# Fitting a minibinder to a ClpX-type ZB domain protein

The starting design was an 84-residue minibinder that laid its first helix and first strand against a ClpX-type ZB domain-containing protein from Phycisphaerae.

Target sequence: MHRPGADPLDMNPEDFWCDFCRRPWSDKIPFVEGHRGSCICGNCLSMAWIAVETDDPELVRGEFFCVMSQESTADRAAQNRGDDPGWSSPSGPDAVISRKMIRMAAAVLSQDQENNWKKPPLPPQSSE

Starting design: NKILRLFKIAIDEYLREKGKVSPNGGFFEDLENYLKETKEPIIARMRYKKDGKEIQKTATYSLDKNGKLKITFKKRIIEELKKQ

Every complex described here was modelled, and every binding outcome was a prediction rather than a measurement.

On binder helix 1, L6, I9 and A10 gathered around target F16, with L6 also reaching target P13 and W25. Binder D12, R16, V21, G25 and D30 engaged target R36. Strand 1 ran alongside the target loop from L9 to N12, forming backbone hydrogen bonds through binder R45 and R47.

Each new design was made from, and compared with, the best one so far, called the baseline. Substitutions always refer to the binder.

## Helix 1 and strand 1

Design 1 combined I9→Y and R47→Y and was predicted to be a worse binder. Binder I9 had nestled among target F16, E33, G37 and C39, while R47 had formed a salt bridge with target D10. The variant could not be placed reliably. A rigid ring may have crowded the first site, or the lost charge may have mattered at the second. The starting design remained the baseline.

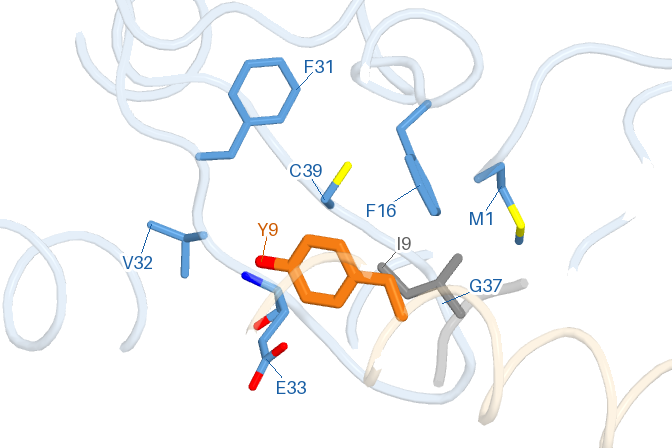
I9→Y near target F16, E33, G37 and C39, with the old side chain in gray, the new one in orange and target residues in blue. The close-ups each come from a single predicted structure, whose polar contacts are dashed; a bond that most other predictions lack is treated as absent in the text.

In design 2, L6→M and D12→L left the predicted hold on the target about as it was. Methionine met the same target residues as leucine: P13, F16 and W25. Binder L12 gave up the salt bridge to target R36 but still rested against it, and the backbone of binder P23 gained a hydrogen bond to that arginine. The salt bridge thus appeared dispensable, although neither substitution was kept.

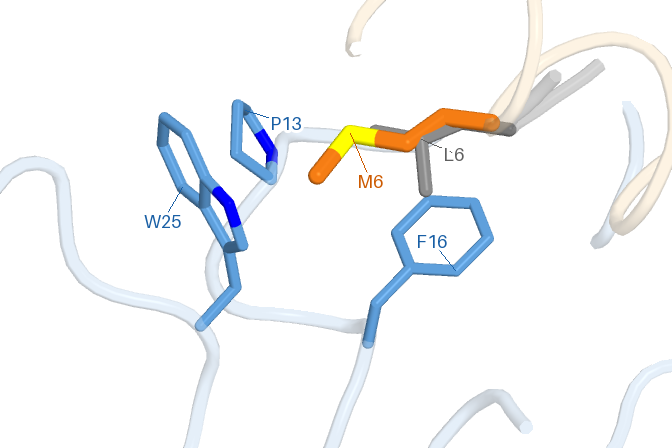
L6→M beside target P13, F16 and W25.

Design 3 carried D12→Q and A44→Y, and its modelled engagement with the target intensified. Binder Q12 stayed against target R36, exchanging the salt bridge for a hydrogen bond to its backbone. Where binder A44 had touched target L9, tyrosine reached target P8 and M11, plausibly covering more nonpolar surface. Binder R5 also replaced K8 as the salt-bridge partner of target E33, while binder Y14 lost contact with target P8 and L9. Both substitutions entered the baseline, their separate contributions unknown.

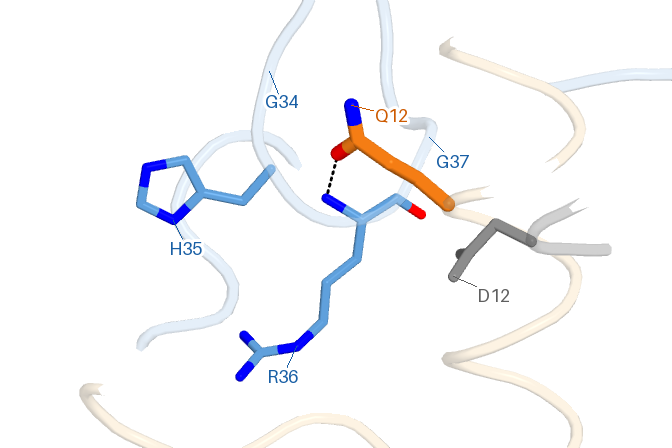
D12→Q beside target G34, H35, R36 and G37.

In design 4, I43→W and M46→L were predicted to be detrimental to binding. Binder M46 had lain across target M11, N12, P13 and F16, whereas the shorter, branched leucine reached only M11. Binder I43 had leaned on target L9, but tryptophan merely grazed target P8 and L9. Both positions stayed hydrophobic, which suggested that the difficulty lay in shape. The baseline was unchanged.

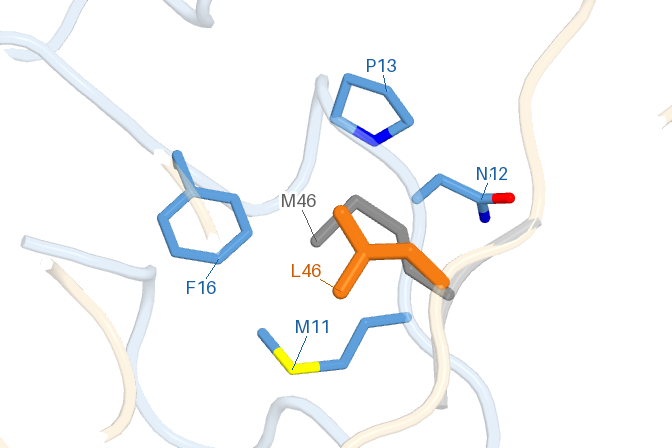
M46→L beside target M11, N12, P13 and F16.

Design 5 introduced I9→M and E13→I, which on this prediction made binding stronger. Binder M9 retained target F16 and E33 and reached C39 in place of G37. Binder I13 lost glutamate's hydrogen bond to the backbone of target H2, but still touched target M1 and H2 and added P8 and G37. Elsewhere, binder K2 gained contact with target E114. A flexible methionine and a nonpolar neighbor one helical turn away may have filled this surface more fully. Both were carried forward.

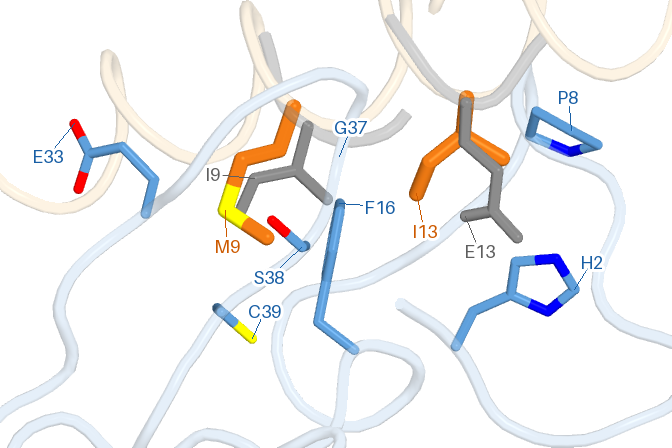
I9→M and E13→I among target H2, P8, F16, E33, G37 and C39.

## The target's N-terminal loop and R36

With Y14→D, R45→K and Q56→L applied in design 6, predicted binding was greatly reduced. Binder Y14 had covered target P8 and L9, R45 had bonded to the backbone of target L9 and paired with target D10, and binder Q56 had made no lasting contact. No dependable arrangement emerged for the variant. Putting a short, charged aspartate against proline and leucine was a plausible cause, though it was not tested alone. The design was set aside.

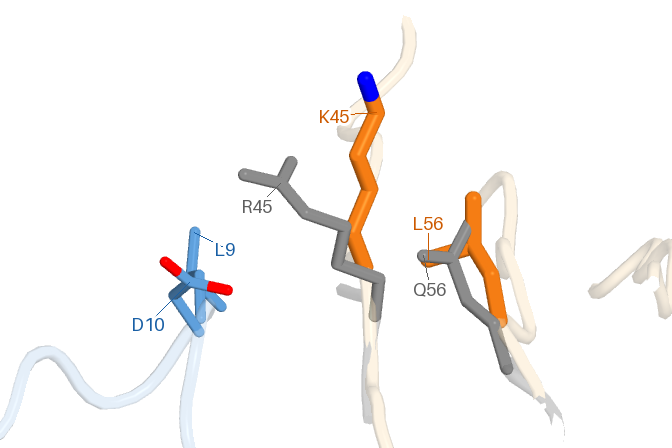
R45→K and Q56→L with target L9 and D10, the variant superimposed on the earlier design's pose.

Design 7, bearing E17→P, Y44→A and R47→V, was predicted to be a far worse binder. In the baseline, binder E17 had hydrogen-bonded to target H2, Y44 had stretched along target P8 to M11, and the backbone of R47 had bonded to target N12. The variant's position on the target was uncertain. Proline lacks the amide hydrogen that a helix uses and may have distorted helix 1, while alanine removed a broad aromatic surface. None of these substitutions was retained.

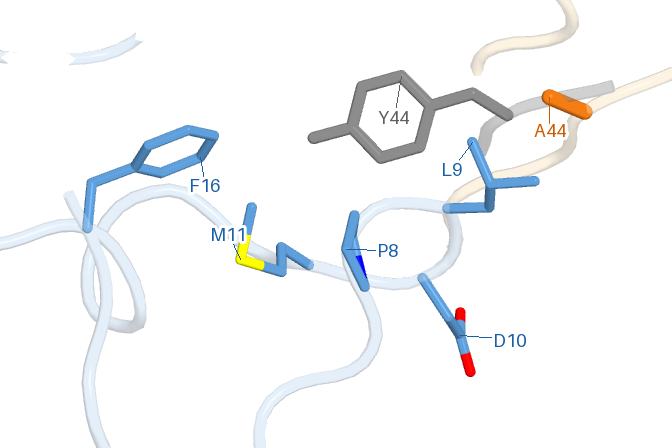
Y44→A near target P8, L9, D10 and M11, the variant superimposed on the earlier design's pose.

In design 8, A10→T and R16→S left the computed hold much looser. Binder A10 had sat against target F16, and binder R16 had touched target M1 while donating a hydrogen bond to the backbone of target R36. Without a trustworthy model of the new complex, the explanation remained tentative: threonine is bulkier and less suited to a helix than alanine, and serine lacks arginine's reach. The baseline stood.

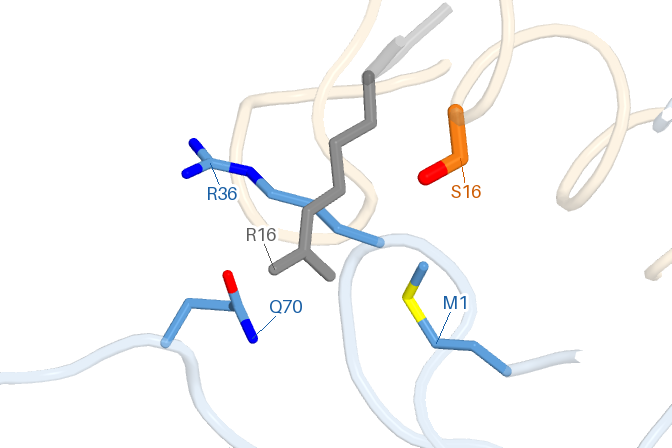
R16→S near target M1, R36 and Q70, the variant superimposed on the earlier design's pose.

Design 9 combined Y14→F, P23→K and K75→E, and its predicted engagement strengthened. Binder F14 covered target P8 and L9 as tyrosine had. Position 23 still only brushed target R36, and position 75 had no stable contact before or after. Backbone hydrogen bonds from binder N1 to target E114 and from binder R45 to target L9 disappeared, so the contacts did not explain the gain. Removing a hydroxyl beside a nonpolar patch may have helped. All three substitutions joined the baseline.

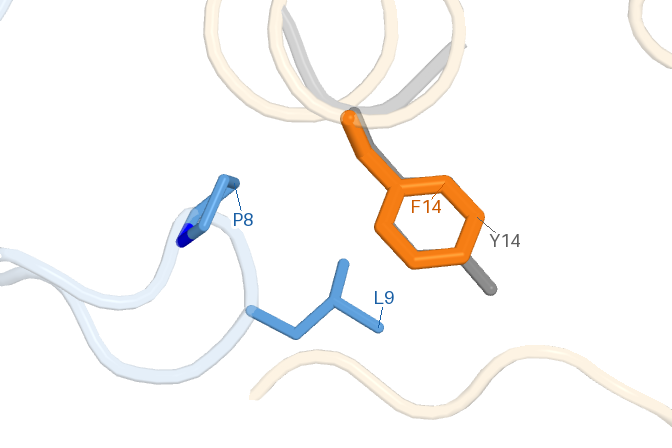
Y14→F beside target P8 and L9.

In design 10, R16→L, S22→D and F27→W were expected to harm binding relative to this new baseline. Binder L16 still touched target M1 but could not supply arginine's hydrogen bond to the backbone of target R36. Binder D22 preserved a backbone bond to that residue, and W27 only skimmed it. Binder F14 also slipped away from target P8. New contacts, including a bond from binder Q12 to the target R36 backbone, apparently did not compensate, and the design was dropped.

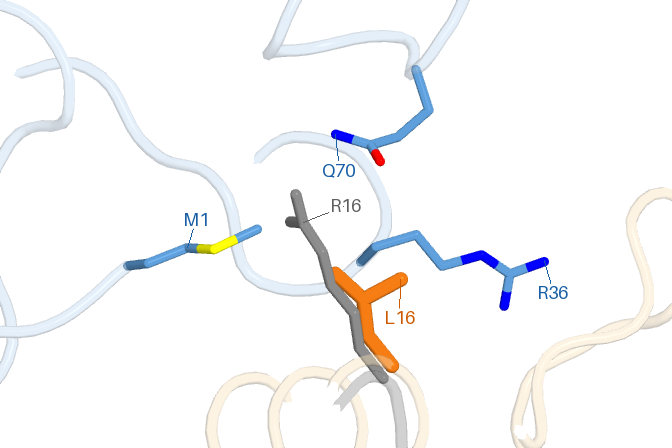
R16→L near target M1, R36 and Q70.

Design 11 paired L6→I with R45→L, which on this prediction made binding much weaker. Binder L6 had fitted among target P13, F16 and W25, whereas R45 had made only glancing contact with target L9, D10 and M11. The variant had no convincing placement. Isoleucine branches close to the backbone and may have fitted poorly where leucine and methionine were accommodated, but an effect of the strand substitution could not be excluded. Neither was kept.

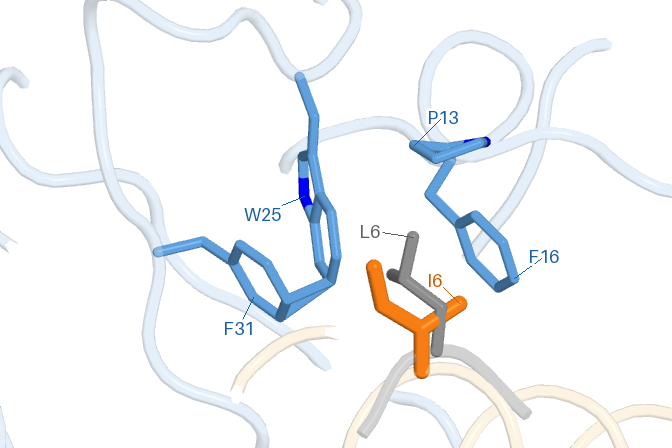
L6→I among target P13, F16, W25 and F31.

With Q12→S, K49→E and Y61→F applied in design 12, modelled binding was reduced. Serine still touched target R36, and binder positions 49 and 61 had no persistent target contact in either form. Binder F14 lost target P8, while other contacts appeared, including one between binder M46 and target F16. These mixed shifts offered no clear explanation, and the baseline stayed as it was.

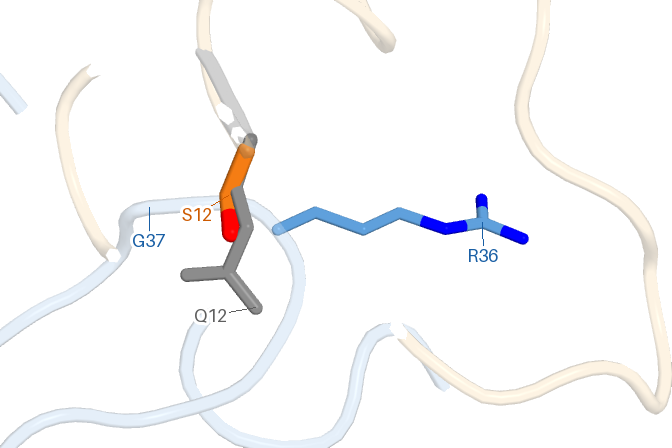
Q12→S beside target R36 and G37.

## The surface around target P13, F16 and E33

Design 13, with R5→K, M9→F and G25→Q, was predicted to be a far poorer binder. Binder K5 kept the salt bridge to target D112 but lost arginine's contact with target E33. Binder F9 retained target F16, E33 and C39, yet both it and binder I13 lost target G37. Binder Q25 gave up a faint contact with target R36. As with tyrosine earlier, a ring at position 9 may have seated the helix poorly, although neither aromatic substitution was tested alone. The design was discarded.

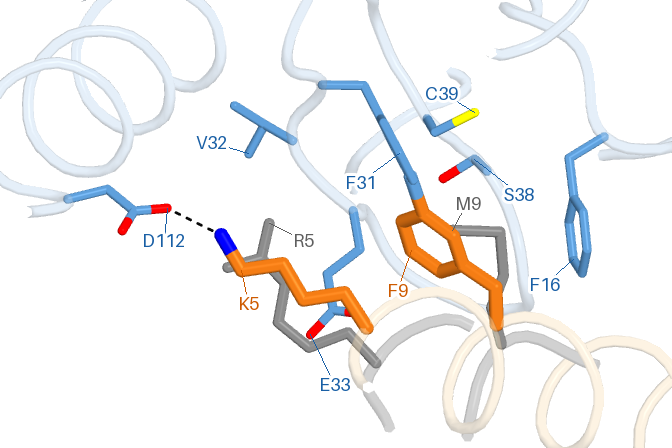
M9→F and R5→K with target F16, F31, E33, C39 and D112.

In design 14, K2→Y and M9→E loosened the predicted hold greatly. Binder K2 had lain against target W25 and E114 and hydrogen-bonded to the backbones of target D27 and E114; tyrosine kept only W25. Binder E9 still met target F16 and G37 but lost E33 and C39. A carboxylate there probably paid a price for shedding water and may have been repelled by target E33. The baseline was retained.

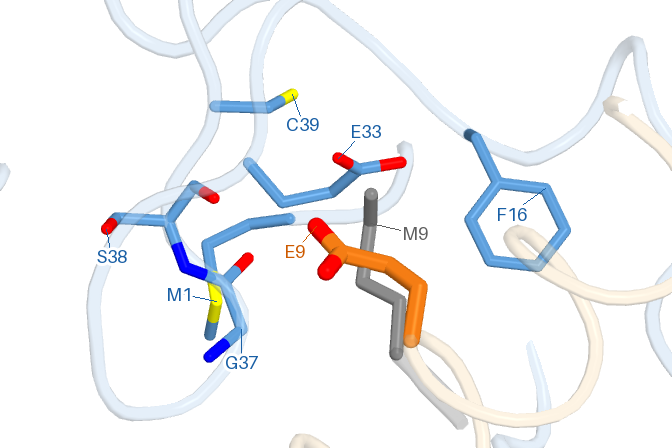
M9→E among target F16, E33, G37 and C39.

Design 15 carried F27→M and M46→Q, and its computed engagement faded sharply. Binder position 27 had no regular target contact either way, and Q46 touched target P13 just as methionine had. Elsewhere, binder K2, M9 and Y44 lost target E114, E33 and M11, respectively. The substituted sites' own contacts explained little. A polar amide may have suited the proline surface poorly, or F27 may have supported the binder's fold. Neither substitution was adopted.

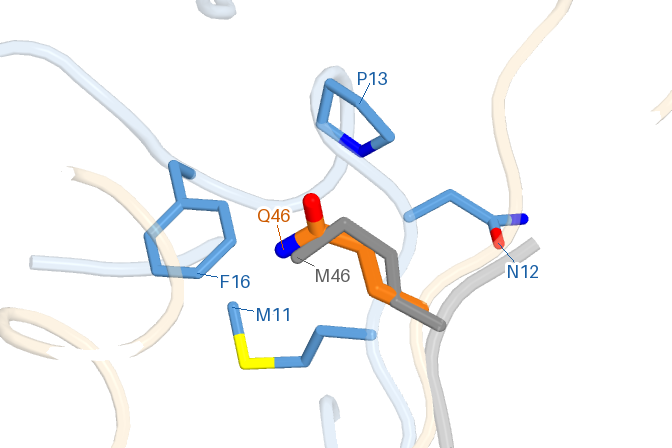
M46→Q beside target M11, N12, P13 and F16.

In design 16, M9→G and F14→V were predicted to be highly detrimental to binding. Glycine surrendered methionine's packing against target F16, E33, G37 and C39, making only a backbone hydrogen bond to E33. Valine kept target P8 but no longer reached L9, which binder I42 also lost. Both substitutions removed hydrophobic bulk, probably leaving the interface underfilled, and glycine may also have destabilized the helix. The baseline did not change.

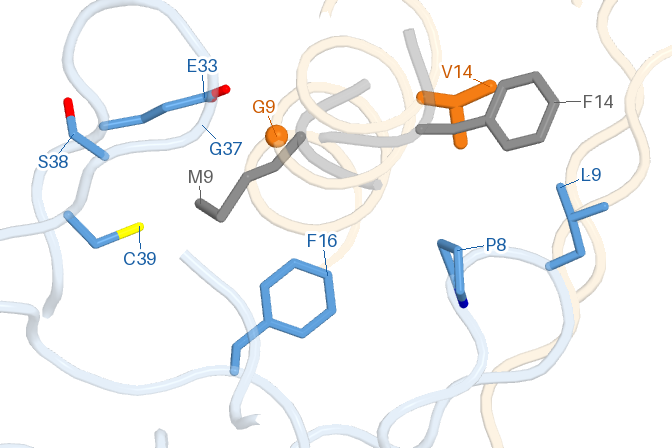
M9→G and F14→V with target P8, L9, F16, E33, G37 and C39.

Design 17 introduced L6→V and Y44→L, which on this prediction made binding weaker. Binder V6 touched target F16 but fell short of P13 and W25. Binder Y44 had covered target L9, D10 and M11 and hydrogen-bonded to the M11 backbone; leucine kept only L9. Binder R45 regained backbone bonds to target L9 and M11, apparently without making up for the smaller side chains. The design was not carried forward.

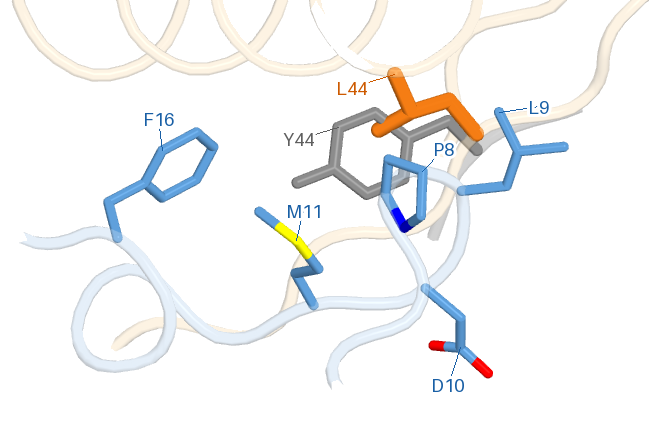
Y44→L near target P8, L9, D10, M11 and F16.

With L6→V, G25→E and Y48→L applied in design 18, expected binding was greatly reduced. This time valine reached target F16 and W25, but it again missed P13. Binder L48 also lost the contact that tyrosine had made with target P13, and binder E25 formed no stable interaction with target R36 despite its opposite charge. Uncovering the proline from both helix and strand may have accounted for the large decline. The baseline was kept.

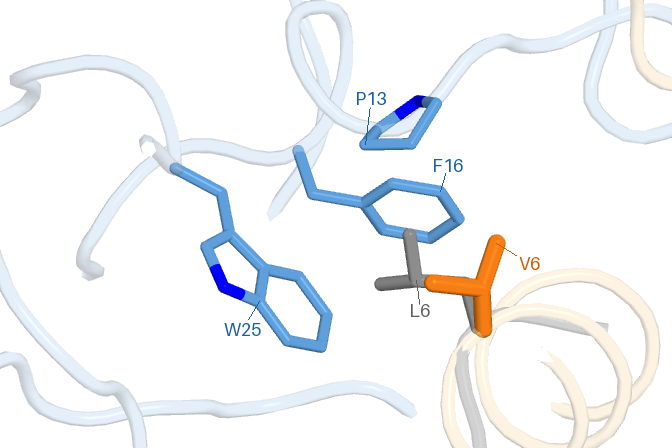
L6→V beside target P13, F16 and W25.

## The interface as a whole

Design 9 was the best overall. It carried I9→M, D12→Q, E13→I, Y14→F, P23→K, A44→Y and K75→E, had a confidently modelled interface, and was predicted to bind far better than the starting design.

Final design: NKILRLFKMAIQIFLREKGKVSKNGGFFEDLENYLKETKEPIIYRMRYKKDGKEIQKTATYSLDKNGKLKITFKERIIEELKKQ

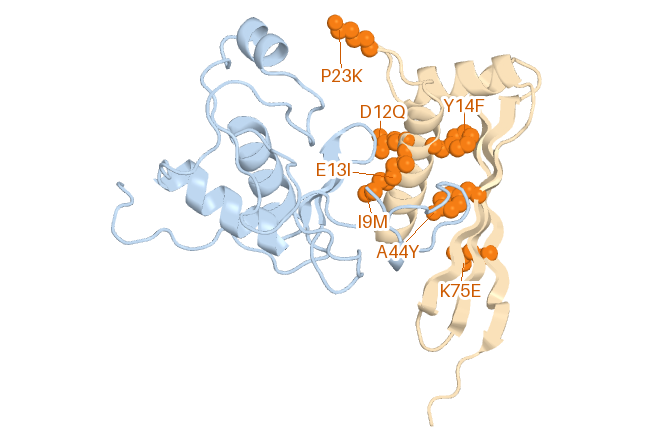
The final complex, with the target in pale blue, the binder in pale orange and side chains that differ from the start as orange spheres.

The predictions favored a hydrophobic helix face centered on target F16. On the binder, this meant leucine or perhaps methionine at position 6, flexible methionine at 9, small alanine at 10, isoleucine at 13, and phenylalanine at 14 against target P8 and L9. Along the strand, they favored tyrosine at 44 beside target L9 to M11, with methionine at 46 and tyrosine at 48 covering target P13.

Around that core, the preferred side chains were long and polar: binder K2 toward the backbones of target D27 and E114, R5 toward target E33 and D112, Q12 and R16 beside target R36, and E17 toward target H2.

Because substitutions always came in groups, each positional preference remained an inference. Within that limit, the predictions favored avoiding aromatic, acidic or glycine residues at binder position 9, valine or isoleucine at 6, small or charged residues at 14, shorter side chains at 16, 44 and 48, leucine or glutamine at 46, and proline within helix 1.